# Substitutions in an antibody Fv against ribosomal protein bL9

The target is large ribosomal subunit protein bL9 from a Planctomycetota bacterium.

Target sequence: MPAAHQAGRQAGALHGHPELHQLGGAMKLLLQEQVKGLGEPGDVVDVADGYGRNYLLPERLAVPNTPENRRRIETQKLLQLQREAERRELAEAVAKSLKNALLQVYMKAQADGSLYGAVTAAVVVEVVEKAKGLNIEERWVQLEAPLKKIGDYDISLKMPGENACTFKLTVLPEDEA

Starting Fv, with VH and VL each numbered sequentially: VH: EVQLQESGPSLVKPSQTLSLTCSVTGDSITSAKWSWIRKFPGNKLEYMGYIGLIGMTFYHPSLKSRISITRDTSKNQYYLQLNSVTTEDTATYYCARGNLDYWGQGTSVTVSS VL: DIVLTQSPATLSVTPGDSVSLSCRASQSVYDNLHWYQQKSHESPRLLIKYADELVSGIPSRFSGSGSGTDFTLSINSVETEDFGMYFCQQSLTRLVTFGGGTKLEIK

Co-folded model of the target and the binder:
Amino acid sequence: MPAAHQAGRQAGALHGHPELHQLGGAMKLLLQEQVKGLGEPGDVVDVADGYGRNYLLPERLAVPNTPENRRRIETQKLLQLQREAERRELAEAVAKSLKNALLQVYMKAQADGSLYGAVTAAVVVEVVEKAKGLNIEERWVQLEAPLKKIGDYDISLKMPGENACTFKLTVLPEDEA
Amino acid sequence: EVQLQESGPSLVKPSQTLSLTCSVTGDSITSAKWSWIRKFPGNKLEYMGYIGLIGMTFYHPSLKSRISITRDTSKNQYYLQLNSVTTEDTATYYCARGNLDYWGQGTSVTVSS
Amino acid sequence: DIVLTQSPATLSVTPGDSVSLSCRASQSVYDNLHWYQQKSHESPRLLIKYADELVSGIPSRFSGSGSGTDFTLSINSVETEDFGMYFCQQSLTRLVTFGGGTKLEIK
């Protein structure tokens, strides 16, 4: 009946179905994490006592439904939405700044054009930062593999809010003195 | 785990060059940006600049005519050189990893005749 | 340059009190705002990254909030080990800047 642990599980497996209103030992809890088949943060749910006491509460997936806890969880949701909106706005600004940009990086290379190192996502972040004065996240840079040769490349960014852009990066040999 | 340690003189005369070394252990100097920060008397922090993964540098605009940050990847060290110092350069100097998550212990430098 | 203004400059409290420290940016830094503690004769120690992400190993009595231009560091039930300087720092631009600091001291 009750799942012993993590119930990102079933409700059968974990209770995913309408028997949630069973009487006799039920308790009302406020979810603070998404629980598959049960609800989202901020939802008040009716669950069997054992499920609540032995899983949801110990695993910190739910808390007692008090006005204080409900206010705290609602505040946390609003703050997360604000952060997501701010990240989207930054992503839009980055996309506008980099749209059709032509950037260059000098890398140590062998005579055949092979780089001694590679242009990784981290290097791309550094190049964008130098050129535009803005920090971008490494995970936004879409490289299937590090670039290992001099040449011209199209670099794609995928950012929050379905923001995307492409800019050109020219990898040039660094002169050695 | 990652450790940074500054070394260099504690006293430098005006008009001379301040040279500091940061020795890094527990991480490769080519895997991140590496920064220099100083703290003036009165607890004001100033970001001086960095050297990046491929050796690209950035310098605080007010320092760019006097500052040089370099590295030696074989020694896993990077360096600060600040030319033509004055008493206003008296500060505690820190080296730090690029996201400023790891700092050295700092070295106190006094510029005095 | 992005200017970070911290207030108050000094905060005198008794252990057990809960406190909030303010950092205001001269322009939006989105969530690119970080908090440091510096005790006497020590280097700065990162407490909170990206406005509200608690760094591993930092006590849960520390928390951060805010976005855009207004940010807060909260310490729930100050302990004697918490006294010292607190700095905010922005990372939106390559010219990193710091706030002027708040000194947390025993009353």

All structures and outcomes here are computed predictions, and no binding was measured.

Candidate 1 is VH L53M + VL D52T + VL R94K. In the starting design, VH Leu53 makes a backbone hydrogen bond to target Glu126, and VL Asp52 forms a salt bridge with target Arg83. VL Arg94 lies against target Glu129, Lys130 and Gly133, hydrogen-bonding to the backbone of the last two. The variant's predicted grip is looser than before. No reliable pose emerges, so the loss cannot be assigned to one substitution.

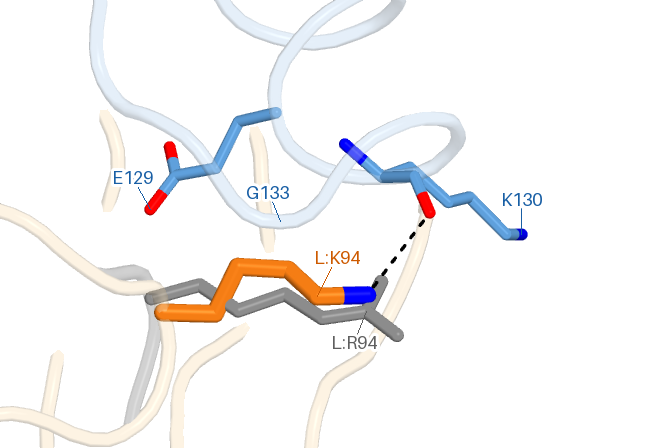
VL R94K near target Glu129, Lys130 and Gly133, with the old side chain gray, the new one orange and target residues blue. These views use one predicted model apiece and draw its polar contacts as dashes; some don't hold up in repeat predictions, and the text doesn't count them.

Candidate 2 is VH K33A + VL S91G + VL R94Q. VH Lys33 pairs with target Glu129, VL Ser91 makes a backbone hydrogen bond to target Asn135, and VL Arg94 lies along target Glu129, Lys130 and Gly133. This binder is predicted to fall far short of the starting design. Its placement is uncertain, but removing positive charges beside Glu129 is a plausible cause.

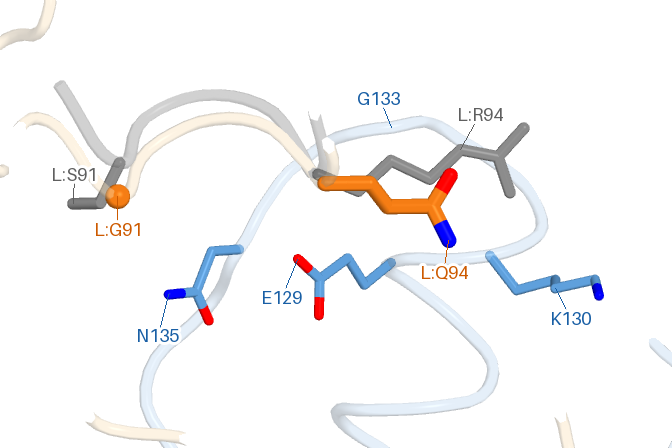
VL R94Q + VL S91G with target Glu129, Lys130, Gly133 and Asn135.

Candidate 3 is VH Y50D + VH G52D. Tyr50 rests on target Glu129, and Gly52 grazes target Glu126. The binder bearing these substitutions greatly underperforms the starting design in the prediction. It has no dependable pose, and the new carboxylates would probably repel the target's glutamates.

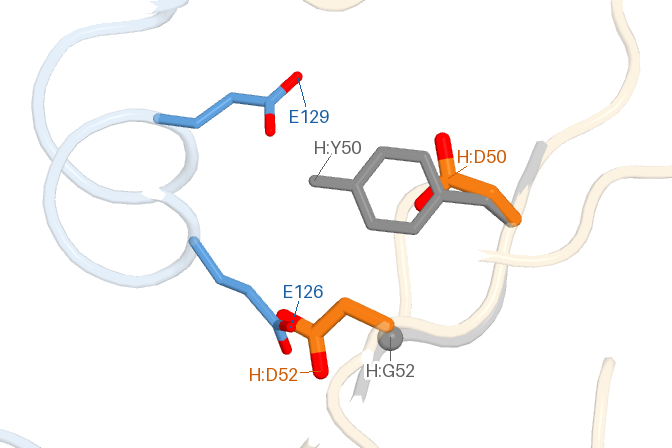
VH G52D + VH Y50D laid onto the earlier design's pose, with target Glu126 and Glu129.

Candidate 4 is VL D31Y + VL T93I. Asp31 only brushes target Arg87, and Thr93 lightly contacts target Gly133, Leu134 and Asn135. The pair appears beneficial to predicted binding and is carried forward. Tyr31 packs against Arg87 and Leu90 and hydrogen-bonds to Glu137 on the target, while Ile93 stays marginal. The ring's added contact probably outweighs some contacts lost by VL Tyr30 and Arg94, although neither substitution is tested alone.

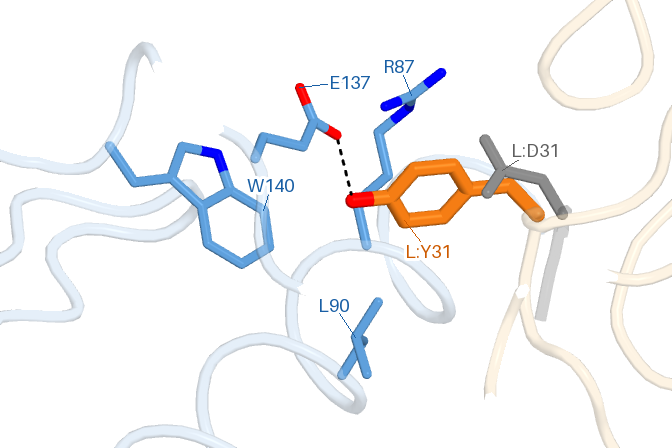
VL D31Y with target Arg87, Leu90, Glu137 and Trp140.

Candidate 5 is VH M56H + VL S28Q + VL Y30K. VH Met56 lies against target Glu126 and Lys130, VL Ser28 skims target Glu86, and VL Tyr30 covers target Glu89 and Leu90. After these changes, the binder shows a large predicted loss in affinity relative to candidate 4. No pose is trustworthy. Lysine might suit the nearby acids, but it and histidine may replace the nonpolar packing of Tyr30 and Met56 poorly.

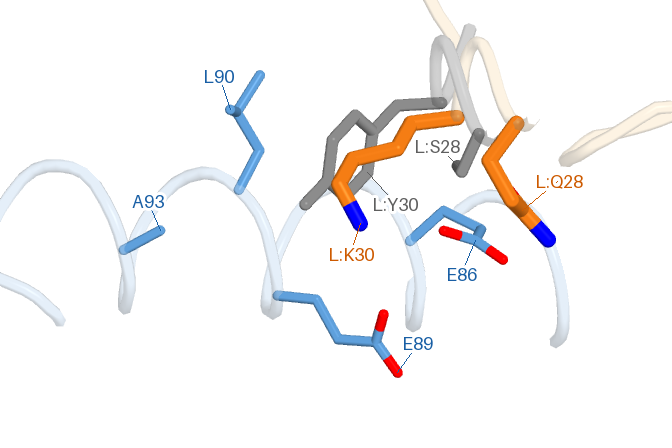
VL Y30K + VL S28Q with target Glu86, Glu89, Leu90 and Ala93.

Candidate 6 is VH Y50F + VL N32V. VH Tyr50 now hydrogen-bonds to target Glu129, and VL Asn32 just reaches target Leu90. The variant is predicted to bind more tightly than candidate 4, and both substitutions are kept. Phe50 packs on Glu129 without the hydrogen bond, and Val32 remains peripheral. VL Leu92 shifts from target Leu134 to Leu90, while VL Ile93 and Arg94 gain backbone hydrogen bonds with target Asn135 and Lys130, respectively. Better seating of this VL loop may explain the gain.

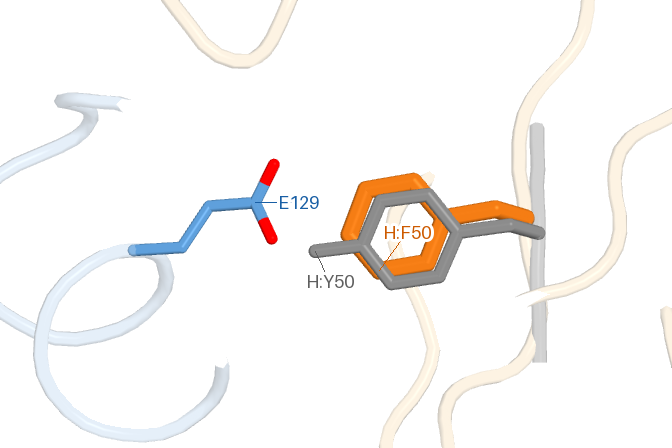
VH Y50F with target Glu129.

Candidate 7 is VH M56W + VL Y31N + VL S91G. VH Met56 contacts target Glu126 and Lys130, VL Tyr31 spans target Glu86, Arg87, Leu90 and Glu137, and VL Ser91 bonds to target Asn135. The predicted grip is much looser than that of candidate 6. Trp56 additionally reaches target Val105 and Val127, and Gly91 keeps the backbone bond. Asn31, however, retains only a faint contact with Leu90, and VL Leu92 and Ile93 lose contacts too. Removal of the Tyr31 ring is the likeliest cause.

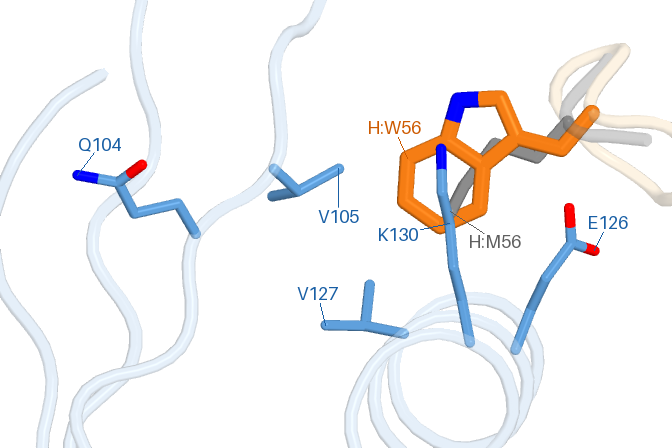
VH M56W with target Gln104, Val105, Glu126, Val127 and Lys130.

Candidate 8 is VH I54L + VL V96L. VH Ile54 sits on target Met107 and Val123, while VL Val96 has no consistent contact. This binder roughly matches candidate 6 in predicted binding and is not kept. Leu54 preserves the packing and makes a backbone hydrogen bond to target Glu126, and Leu96 grazes target Asn135. The hydrophobic patch seems to accept either isomer.

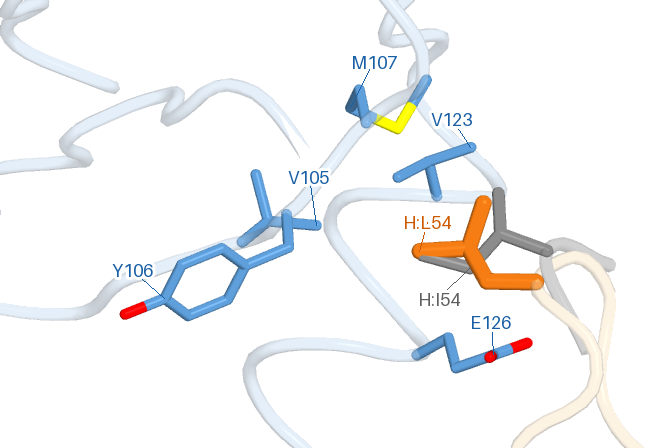
VH I54L with target Val105, Tyr106, Met107, Val123 and Glu126.

Candidate 9 is VH N99R + VL S91G. VH Asn99 makes no lasting contact, and VL Ser91 has its backbone bond to target Asn135. The binder bearing this pair is predicted to perform like candidate 6, which stays in place. Arg99 only brushes target Glu138, and Gly91 retains the bond, which needs no side chain. S91G is therefore unlikely to explain the losses in candidates 2 and 7 by itself.

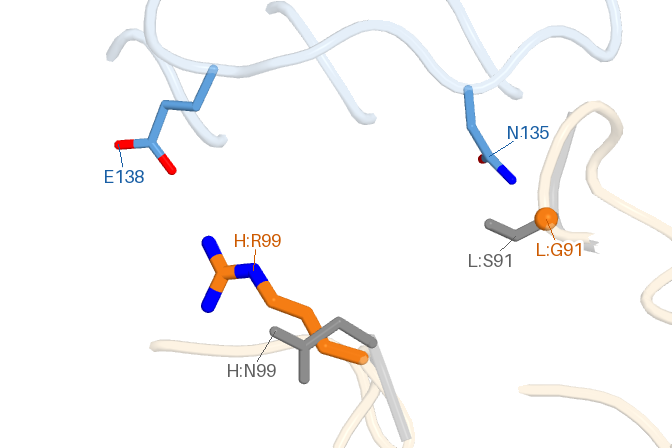
VL S91G + VH N99R with target Asn135 and Glu138.

Candidate 10 is VH F50H + VH N99R + VL Y50K. VH Phe50 rests on target Glu129, VH Asn99 has no stable contact, and VL Tyr50 skims target Arg87 and Glu137. The set appears beneficial to predicted binding and becomes the best design so far. His50 hydrogen-bonds to Glu129, while Arg99 finds no steady partner. Lys50 forms a salt bridge with Glu137, despite the like charge of target Arg139 nearby, and VL Tyr31 gives up its bond to Glu137. VH Ile54 and Met56 gain backbone hydrogen bonds with target Glu126, and VH Thr57 with target Lys130. These polar contacts may share the credit.

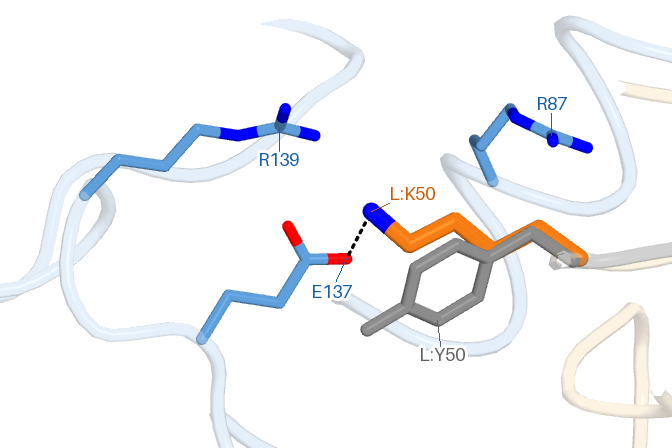
VL Y50K with target Arg87, Glu137 and Arg139.

Candidate 11 is VH L53F + VL D52F. VH Leu53 packs on target Ala122 and bonds to Glu126, and VL Asp52 pairs with target Arg83. After the substitutions, predicted affinity is on a par with candidate 10, which is retained. Phe53 keeps its predecessor's contacts and adds packing on Glu126. Phe52 lies against Arg83, which loses its salt bridges to VL positions 52 and 53. Aromatic packing may offset the lost charge pairing.

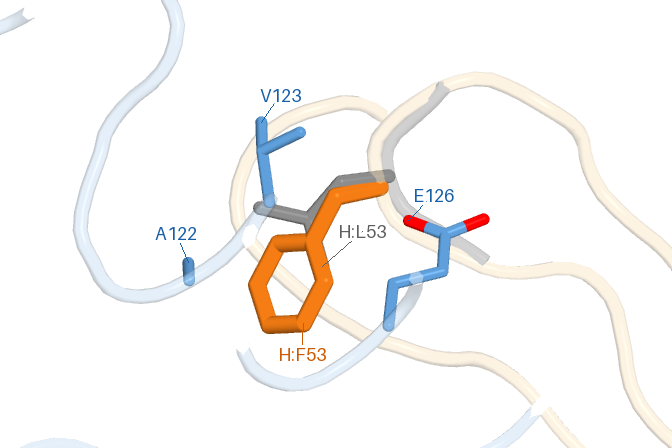
VH L53F with target Ala122, Val123 and Glu126.

Candidate 12 is VH G55A + VL Y30E + VL Y31F. VH Gly55 grazes target Glu126, VL Tyr30 covers target Glu89 and Leu90, and VL Tyr31 covers target Glu86, Arg87 and Leu90. The variant is predicted to bind far more loosely than candidate 10. Ala55 remains marginal, and Phe31 still packs on Arg87 and Leu90. Glu30 places a negative charge beside Glu86 and Glu89, so repulsion is the probable cause. VL Glu53 also loses its salt bridge to target Arg87.

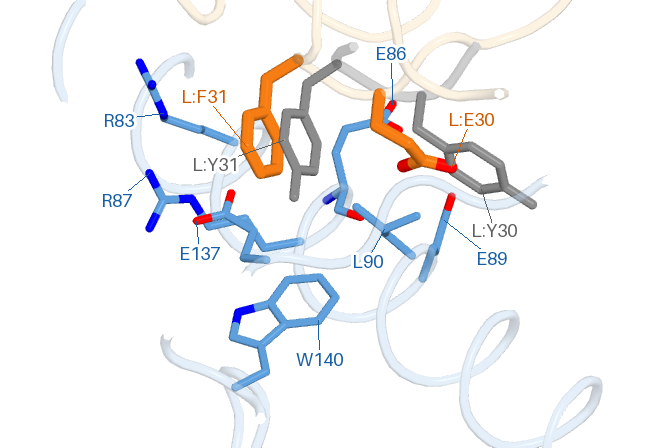
VL Y31F + VL Y30E with target Arg83, Glu86, Arg87, Glu89, Leu90, Glu137 and Trp140.

Candidate 13 is VH M56W + VL K50Y. VH Met56 contacts target Glu126 and Lys130, and VL Lys50 pairs with target Glu137. The predicted grip is no tighter or looser than that of candidate 10, so neither change is kept. Trp56 again extends to target Val105 and Val127. Tyr50 packs on Glu137 and makes a backbone hydrogen bond with target Arg87, while VH Thr57 loses its bond to Lys130. Gains and losses may cancel, and the tolerance of Trp56 further implicates Y31N in candidate 7.

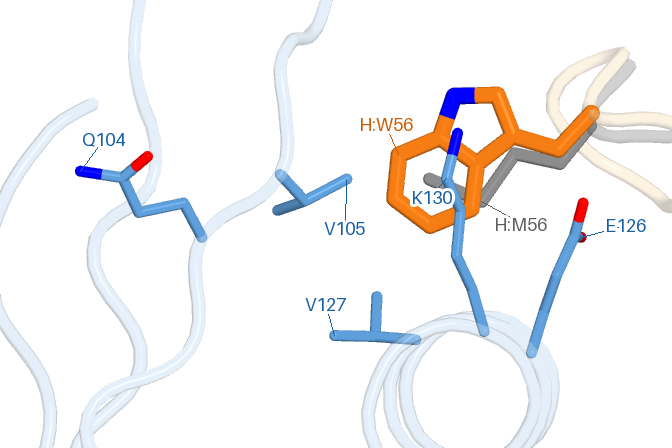
VH M56W with target Gln104, Val105, Glu126, Val127 and Lys130.

Candidate 14 is VH T57S + VL Y30W + VL E53S. VH Thr57 bonds to target Lys130, VL Tyr30 lies on target Glu89 and Leu90, and VL Glu53 forms salt bridges with target Arg83 and Arg87. This binder about equals candidate 10 in predicted binding and does not replace it. Trp30 keeps the packing and adds target Ala93, whereas Ser57 loses contact and Ser53 only brushes Arg83. The larger ring may compensate, or the lost polar contacts may matter little.

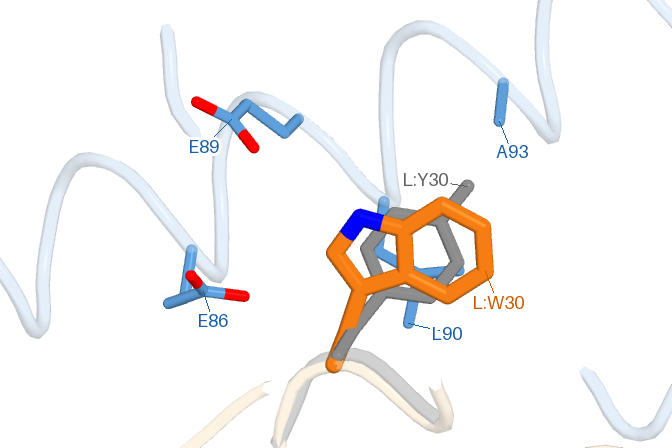
VL Y30W with target Glu86, Glu89, Leu90 and Ala93.

Candidate 15 is VH F58A + VL Y31I + VL S91L. VH Phe58 lightly touches target Glu129, VL Tyr31 spans target Glu86, Arg87 and Leu90, and VL Ser91 bonds to target Asn135. The binder bearing these changes is predicted to underperform candidate 10. Leu91 keeps the backbone bond and Ala58 loses contact. Ile31 packs only on Arg87, while VL Glu53 loses its salt bridges and VL Ser67 its hydrogen bond to Glu86. Reduced coverage at position 31 is again a likely contributor.

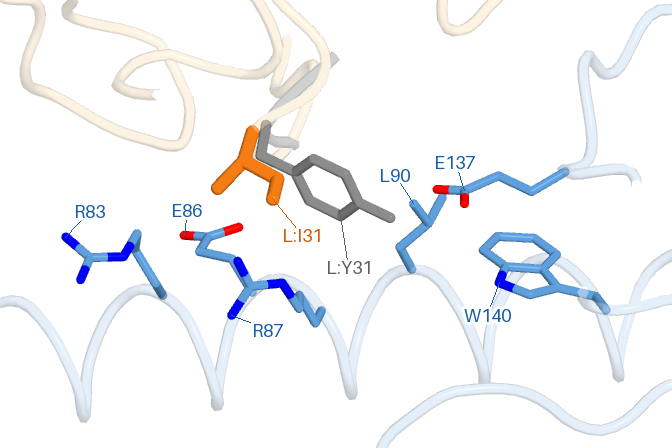
VL Y31I with target Arg83, Glu86, Arg87, Leu90, Glu137 and Trp140.

Candidate 10 is the best design overall, with a confidently modelled interface and far better predicted binding than the starting Fv. It carries VH Y50H + N99R and VL D31Y + N32V + Y50K + T93I.

Final sequence: VH: EVQLQESGPSLVKPSQTLSLTCSVTGDSITSAKWSWIRKFPGNKLEYMGHIGLIGMTFYHPSLKSRISITRDTSKNQYYLQLNSVTTEDTATYYCARGRLDYWGQGTSVTVSS VL: DIVLTQSPATLSVTPGDSVSLSCRASQSVYYVLHWYQQKSHESPRLLIKKADELVSGIPSRFSGSGSGTDFTLSINSVETEDFGMYFCQQSLIRLVTFGGGTKLEIK

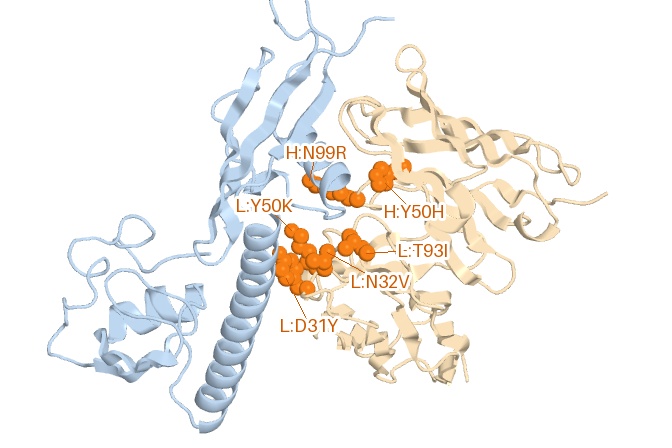
The final complex, with the target pale blue, the binder pale orange and side chains that differ from the start as orange spheres.

The predictions favor aromatic side chains against the target helix bearing Glu86, Arg87, Glu89 and Leu90: tyrosine or tryptophan at VL 30 and tyrosine at VL 31. Around target Glu129, they favor VH Lys33, VL Arg94 and a ring at VH 50, where the best design has histidine. VH 53, 54 and 56 suit hydrophobic residues over target Ala122, Met107, Val123 and the stems of Glu126 and Lys130. VL 91 to 94 hold target Gly133 and Asn135 through backbone bonds, which at position 91 survive changes of side chain. The salt bridges from VL 50, 52 and 53 appear more replaceable.

The predictions disfavor acids at VH 50 and 52, either charge at VL 30, smaller residues at VL 31 and replacement of VL Arg94. Each of these preferences is inferred from substitutions made in combination.